# A Nanobody Against a DUF1573 Protein

The target is a DUF1573 domain-containing protein from Flavobacteriaceae. Its site combines exposed strand residues with neighbouring loops and a stretch near the N-terminus. All structures and binding effects described here are inferred by computation, not observed.

Target sequence: MKTYISIIIFMLAGLGTITAQNAAKFEFKAEVIDYGDIQKGSDGTQIFTFKNIGDSPLIIENVYSSCGCTVPTWTKSAVAPGKSGEIKVKYDTDIVGPIRRTITIYSNADESPKAIKIKGRVMEPIN

Starting nanobody: QVQLQESGGGLVQAGGSLRLSCAASGNISSILMGGWYRQAPGKEREFVASITGSGRTVYADSVKGRFTISRDNAKNTVYLQMNSLKPEDTAVYYCAVLAVLRGAPIPEGRYWGQGTQVTVSS

A model of the two together, with the target as the first chain:
């Protein structure tokens, strides 16, 4: 039991993240963007900027959001080592209340899937 | 819930060719992204190649022009054609896929094969 737990813990420590040489690698300027308190109907656009700090071209296959209220778009071309790309998200600010969403990135990077987040609050209109 | 079965490894002379296959089975709807990695004795695992759902490919510099990644979506299978093999290509080759599971609205993670040995003799 103890020996298997140690082996399993070592093997499981790499789940979700693979350390590989020559891999593409994300470096985000920020992995969480806070809208703060915003007005209903305001511009819900936020931009996540990242650099490829790996040794191979980085290509994003797809980006998913936790609901249809958040629409992602992203750099479609391969991002060469040392170059930057973007993931743009548009939140539906007609939805009043808290913003708390996870955006999941699928790529050839060492960490895939990769999670980034938005938070904030859409304020109730004042009569 | 997804099993990857690698095949096609073996012993080959320098300058030769091998074709690796990675068949995905189980609770899989489709392969979102396929990839190949390798690990030589005493070294860290390194990236070899990847392929997107639309068929776009990226390669490590050490294999570009010699290796070709491809996929057969009907068979849920990813391939690695390895030409002009060199002794430094000797490694255990691992398939990795980002898989869409049946009944899941989004892909849930990356799955790994058990590895297949490739040995390139001088």
């Amino acid at each position: 039991m103890k020996t298997y737990i140690s082996i399993i813990i070592f093997m499981l420590a790499g789940l979700g993240t693979i350390t590989a040489q020559n891999a593409a690698k994300f470096e985000f300027k920020a992995e969480v963007i806070d809208y703060g308190d915003i007005q209903k109907g305001s511009d819900g656009t936020q931009i996540f900027t990242f650099k490829n700090i790996g040794d191979s071209p980085l290509i994003i296959e797809n980006v998913y959001s936790s609901c249809g209220c958040t629409v992602p778009t992203w750099t479609k071309s391969a991002v060469a080592p040392g170059k930057s790309g973007e993931i743009k998200v548009k939140y539906d600010t007609d939805i009043v209340g808290p913003i708390r969403r996870t955006i999941t990135i699928y790529s050839n990077a060492d960490e895939s899937p990769k999670a980034i987040k938005i938070k904030g609050r859409v304020m109730e209109p004042i009569n | 819930q997804v099993q990857l079965q690698e095949s096609g490894g073996g012993l080959v002379q320098a300058g030769g060719s091998l074709r690796l296959s990675c068949a995905a089975s189980g609770n899989i709807s489709s392969i979102l992204m396929g990839g190949w990695y390798r690990q030589a004795p005493g070294k860290e695992r390194e990236f070899v190649a990847s392929i997107t759902g639309s068929g776009r490919t990226v390669y490590a510099d050490s294999v570009k022009g010699r290796f070709t990644i491809s996929r057969d979506n009907a068979k849920n299978t990813v391939y690695l054609q390895m030409n002009s093999l060199k002794p430094e290509d000797t490694a255990v080759y691992y398939c990795a896929v980002l898989a869409v599971l049946r009944g899941a609205p989004i892909p849930e993670g990356r799955y790994w094969g058990q590895g297949t040995q490739v040995t390139v003799s001088s």

Numbering runs sequentially along each chain, without an antibody scheme. Every mutation is in the binder, and each mutant is compared with its parent, the best design up to that point.

## CDR1 and CDR2 around target Glu61 and Ile59

Leu32→Arg replaces a CDR1 residue that packs against target Glu61 and Tyr106. With this mutation, predicted affinity stays about where it was, and the parent is retained. The arginine keeps both contacts and forms a salt bridge with Glu61, but the binder shifts, trading framework contacts at target Ala20 and Gln21 for others. The exchange may cancel the benefit of the charge pair.

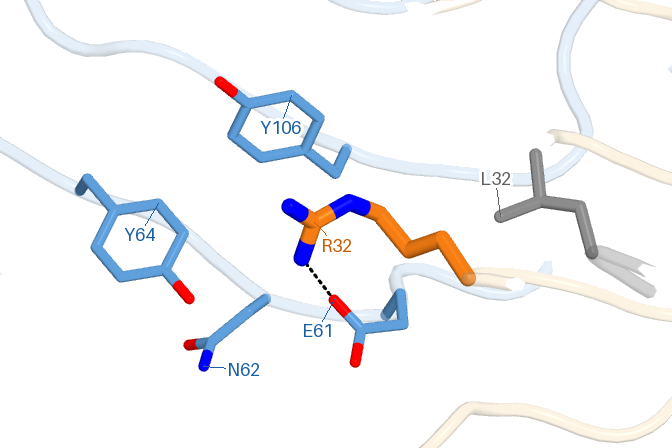
Leu32→Arg beside target Glu61 and Tyr106, with the old side chain gray, the new one orange and target residues blue. Here and below, any dashes link polar atoms that lie close in one sampled model; the text counts only contacts that most of the models share.

Met33→Tyr + Arg56→Ile alters a CDR1 methionine lying against target Glu61, Ser107 and Asn108, and a CDR2 arginine resting on target Ile59. What the pair does to predicted binding is weaken it greatly, and it is dropped. No reliable bound arrangement emerges, and this mutant alone cannot show which change is responsible.

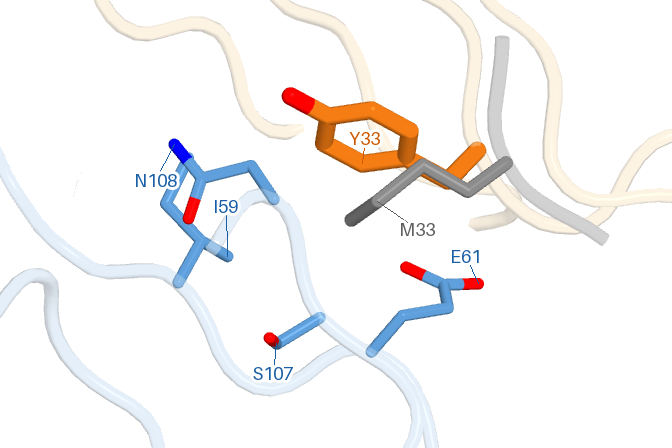
Met33→Tyr among target Ile59, Glu61, Ser107 and Asn108.

Ser50→Gly + Val58→Ala trims two CDR2 residues: the serine grazes target Asn108, and the valine covers target Pro57 and Ile59. With both shortened, affinity will probably fall steeply, so the parent stands. The complex cannot be modelled with confidence. Lost hydrophobic cover or a looser backbone could each contribute.

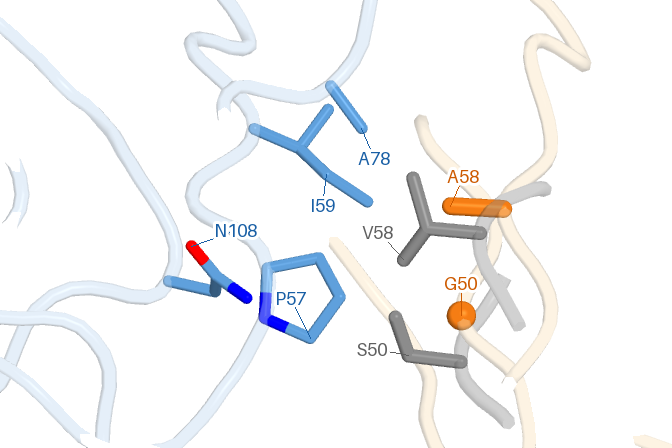
Ser50→Gly + Val58→Ala near target Pro57, Ile59 and Asn108.

## CDR3 at the target's tyrosines and adjoining loop

Ile106→Leu moves a branch in the CDR3 side chain that packs on target Tyr64. The predicted effect on engagement is a large improvement, and this mutant becomes the parent. The leucine itself only brushes target Tyr106. Binder Pro105 now meets both tyrosines, binder Pro107 gives up its packing and hydrogen bond at Tyr106, and binder Arg110 gains a hydrogen bond to the backbone of target Asp110. Removing the branch next to the backbone may let the loop settle more favorably.

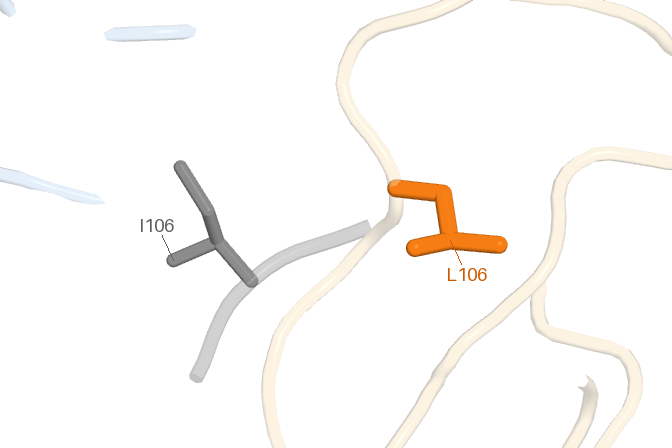
Ile106→Leu, with the earlier binder superposed on the new pose and no target residue near enough to draw.

Arg110→Lys changes the CDR3 residue that hydrogen-bonds to the backbone of target Ala109 and Asp110. The mutant shows reduced predicted binding and is set aside. Lysine preserves the charge but bonds only to Ala109, and binder Tyr37 loses target Ala20. Arginine's broad guanidinium group probably bridges neighbouring carbonyls better than a single amine can.

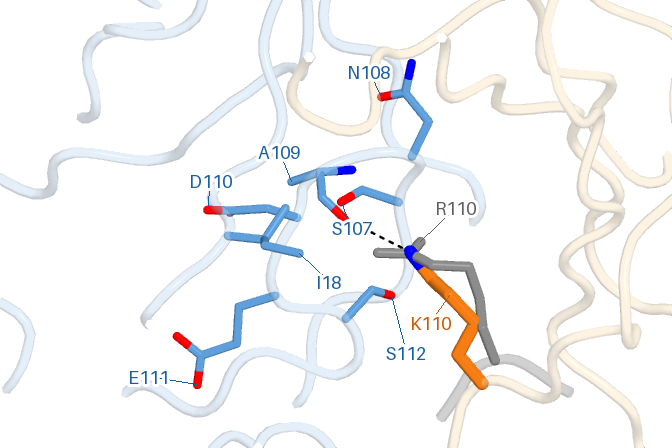
Arg110→Lys beside the target segment from Ser107 to Ser112.

Pro107→Ala removes a CDR3 ring that now only skims target Tyr106 and Pro113. With alanine here, computed affinity falls sharply, and the proline stays. Alanine actually packs on Tyr106 and makes a backbone hydrogen bond to it, while framework contacts with target Ala20 and Gln21 disappear. The local contacts do not explain the loss; proline may matter by holding the loop's shape.

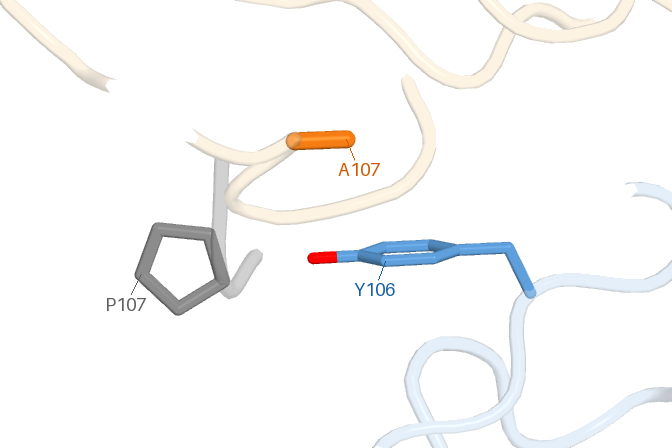
Pro107→Ala next to target Tyr106, with the parent superposed on the mutant's pose.

Leu98→Lys + Arg110→Tyr changes both a CDR3 leucine packed on target Tyr106 and the arginine bonded to the target's backbone. What this does to modelled binding is weaken it severely, so neither mutation is kept. There is no dependable pose to inspect. Placing a charge in a hydrophobic contact and removing the guanidinium are both plausible costs.

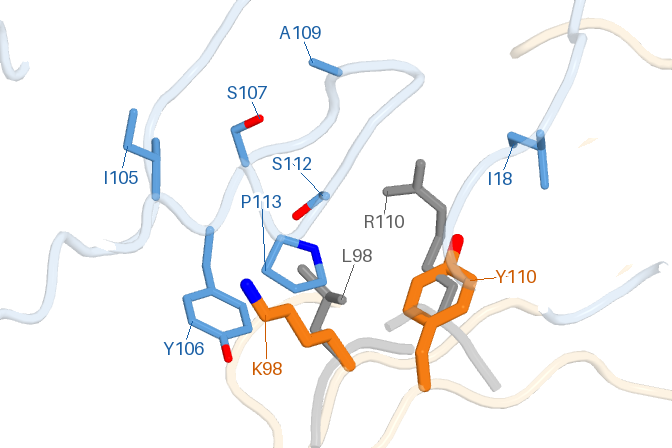
Leu98→Lys + Arg110→Tyr, laid onto the parent's pose near target Ile18, Tyr106 and Ala109.

## The Pro57 patch and the Ala109 backbone of the target

Val58→Tyr enlarges the CDR2 residue over target Pro57 and Ile59. With tyrosine in this position, affinity will probably decrease greatly, and valine is retained. The binder finds no convincing placement. The ring is likely too large for a spot that accommodates a compact, branched side chain.

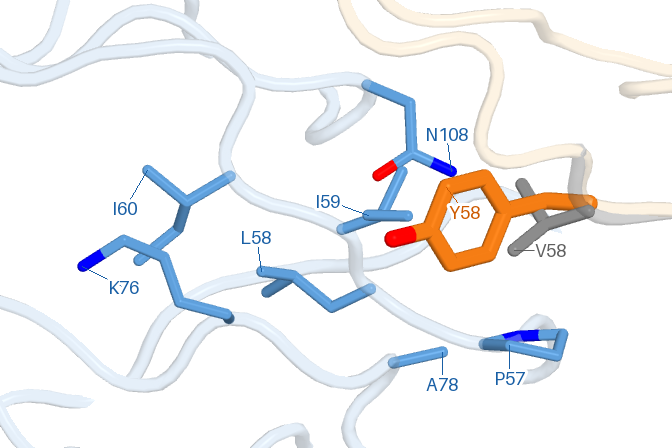
Val58→Tyr, laid onto the parent's pose near target Pro57, Ile59 and Ala78.

Arg110→Ser shortens the binder's link to the backbone of target Ala109 and Asp110. The computed effect on engagement is a large reduction, and the parent is unchanged. No trustworthy complex is obtained. Serine presumably cannot span the gap, whereas lysine, with its smaller penalty, retains the charge and much of the reach.

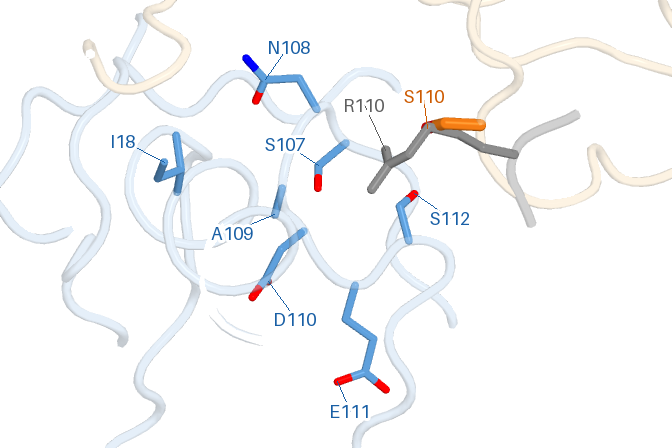
Arg110→Ser beside target Ala109 and Asp110.

## CDR2 and CDR1 from target Pro57 to Glu61

Gly53→Ser adds a side chain where CDR2 hydrogen-bonds to target Glu61 through backbone alone. The mutant shows improved predicted binding and becomes the parent. The backbone bond survives, and the hydroxyl adds a second, which likely secures the glutamate. Binder Thr52 also packs on Glu61, while binder Leu106 and Pro107 take over from Pro105 at target Tyr64 and Tyr106.

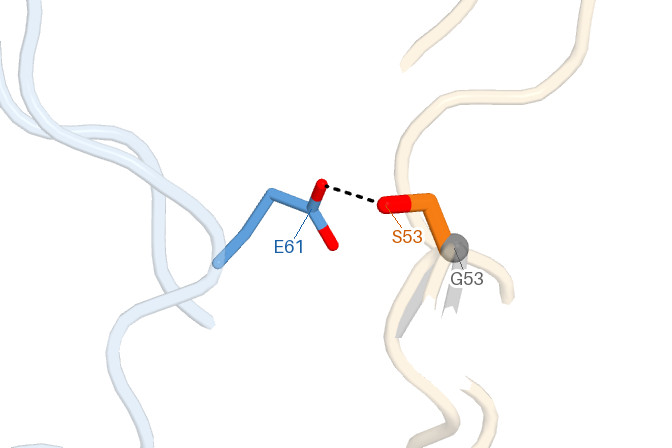
Gly53→Ser at target Glu61, with the earlier binder superposed on the new pose.

Ser50→Arg + Tyr59→Asn changes two CDR2 residues that make only glancing contact, with target Asn108 and Pro57 respectively. With these mutations, predicted affinity drops steeply, and both are discarded. The pose is too uncertain to read. Arginine may crowd the interface, or the tyrosine may support the binder's own fold.

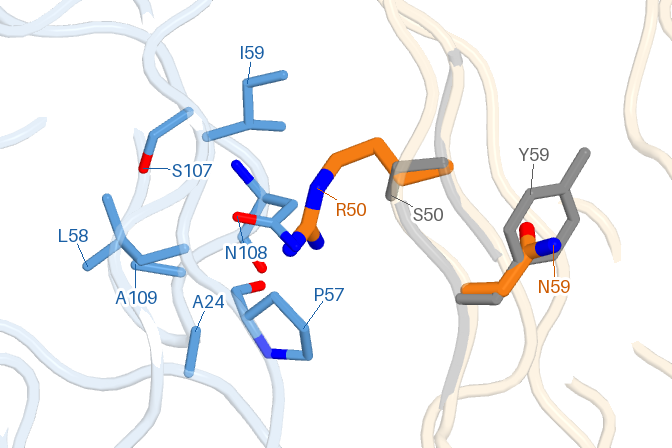
Ser50→Arg + Tyr59→Asn, laid onto the parent's pose near target Pro57, Ile59 and Asn108.

Met33→Tyr, this time alone, replaces the methionine against target Glu61, Ser107 and Asn108. What it does to predicted binding is weaken it greatly, so methionine stays. Again no credible complex forms, suggesting that a flexible chain fits where a rigid ring cannot. This mutation could by itself account for the earlier result with Arg56→Ile.

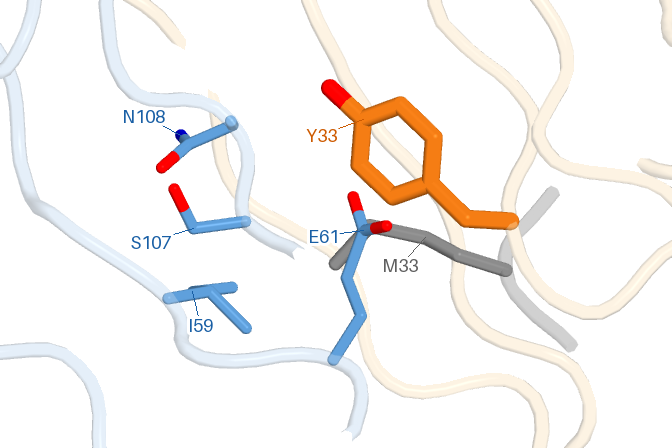
Met33→Tyr on its own, facing target Glu61, Ser107 and Asn108.

## Hydrophobic contacts at target Tyr64, Tyr106 and Ile59

Leu106→Phe puts a ring where the binder's leucine touches target Tyr64 and Tyr106. After this change, affinity will probably decrease, and leucine is kept. Phenylalanine packs only on Tyr64, and binder Arg45 swaps its backbone pairing with target Gln21 for a bond to Asn22. The larger side chain may nudge the binder out of register.

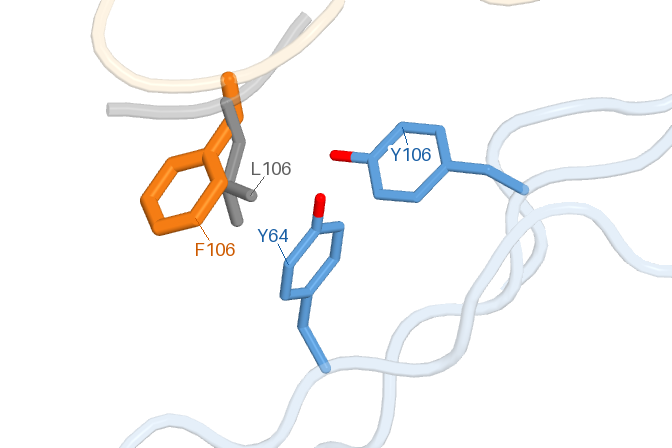
Leu106→Phe beside target Tyr64 and Tyr106.

Arg56→Ile + Leu98→Phe alters two contacts. The arginine packs on target Ile59 and, in this parent, hydrogen-bonds to the backbone of target Ile60 and Lys76; the leucine packs on target Tyr106. The predicted effect on engagement is an improvement, and both are carried forward. Ile56 keeps the packing without the hydrogen bonds, and Phe98 reaches target Ser112 as well as Tyr106. Binder Met33 and Tyr37 also gain contacts with target Ile59 and Ile18, respectively. Broader hydrophobic packing may outweigh the lost bonds, though neither mutation can be credited alone.

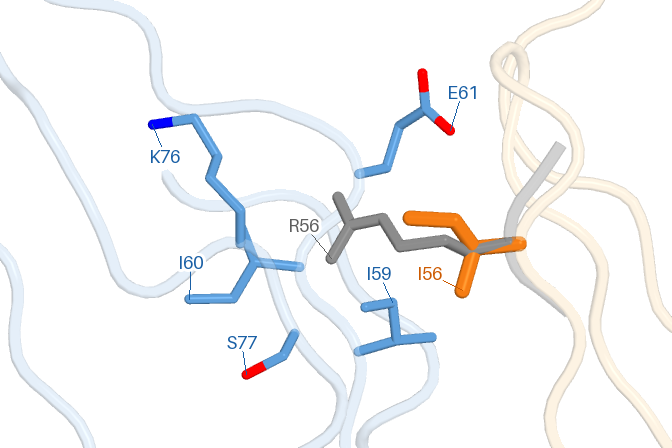
Arg56→Ile near target Ile59, Ile60 and Lys76.

Leu106→His replaces the leucine, now packed on target Tyr64 only, with a polar ring. The mutant shows essentially unchanged predicted binding, and the parent is retained. Histidine makes no persistent contact with the target, which suggests that direct packing here contributes little and that the position acts mainly through loop geometry.

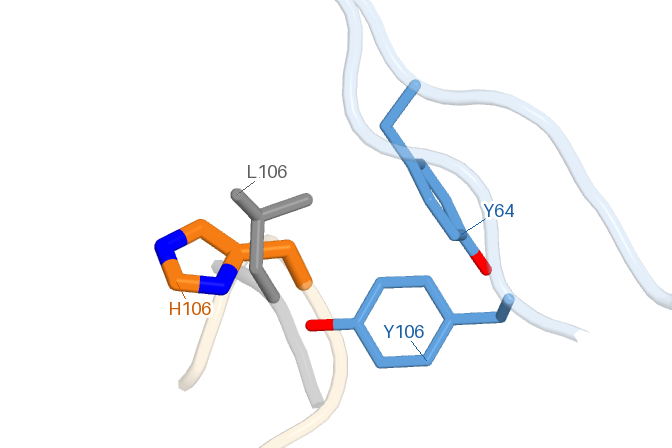
Leu106→His beside target Tyr64 and Tyr106.

## The assembled interface

The best design carries Gly53→Ser + Arg56→Ile + Leu98→Phe + Ile106→Leu. It is predicted to bind far better than the starting nanobody, with a confidently modelled interface.

Final nanobody: QVQLQESGGGLVQAGGSLRLSCAASGNISSILMGGWYRQAPGKEREFVASITSSGITVYADSVKGRFTISRDNAKNTVYLQMNSLKPEDTAVYYCAVFAVLRGAPLPEGRYWGQGTQVTVSS

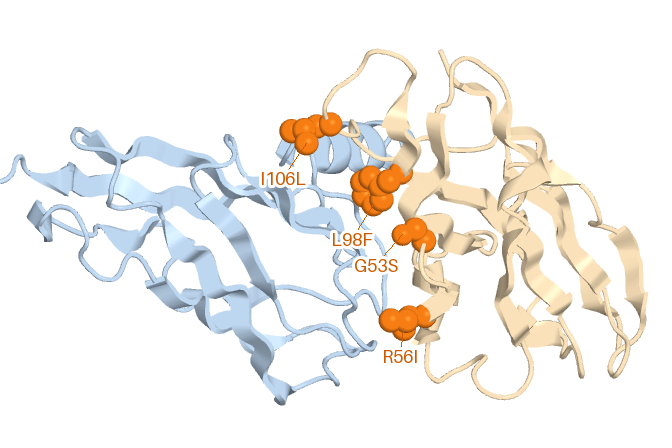
The final complex, with the target pale blue, the binder pale orange and the mutated side chains as orange spheres.

In CDR1 and CDR2, the predictions favor flexible Met33 against target Glu61, Ser107 and Asn108, a small hydrogen-bond donor at binder position 53 for Glu61, and compact Val58 over target Pro57 and Ile59. Binder Ile56 and Phe98 are favored as a pair, covering target Ile59 and Tyr106.

In CDR3, they favor leucine or histidine at 106, proline at 107, and arginine at 110 to reach the backbone at target Ala109. Binder framework residues Tyr37, Arg45 to Phe47 and Trp112 hold the target's N-terminal stretch, although no mutant tests them directly.

The predictions argue against tyrosine at binder positions 33 and 58, phenylalanine at 106, alanine at 107 and shorter side chains at 110. An added salt bridge to target Glu61 from binder position 32 brings no clear computed gain.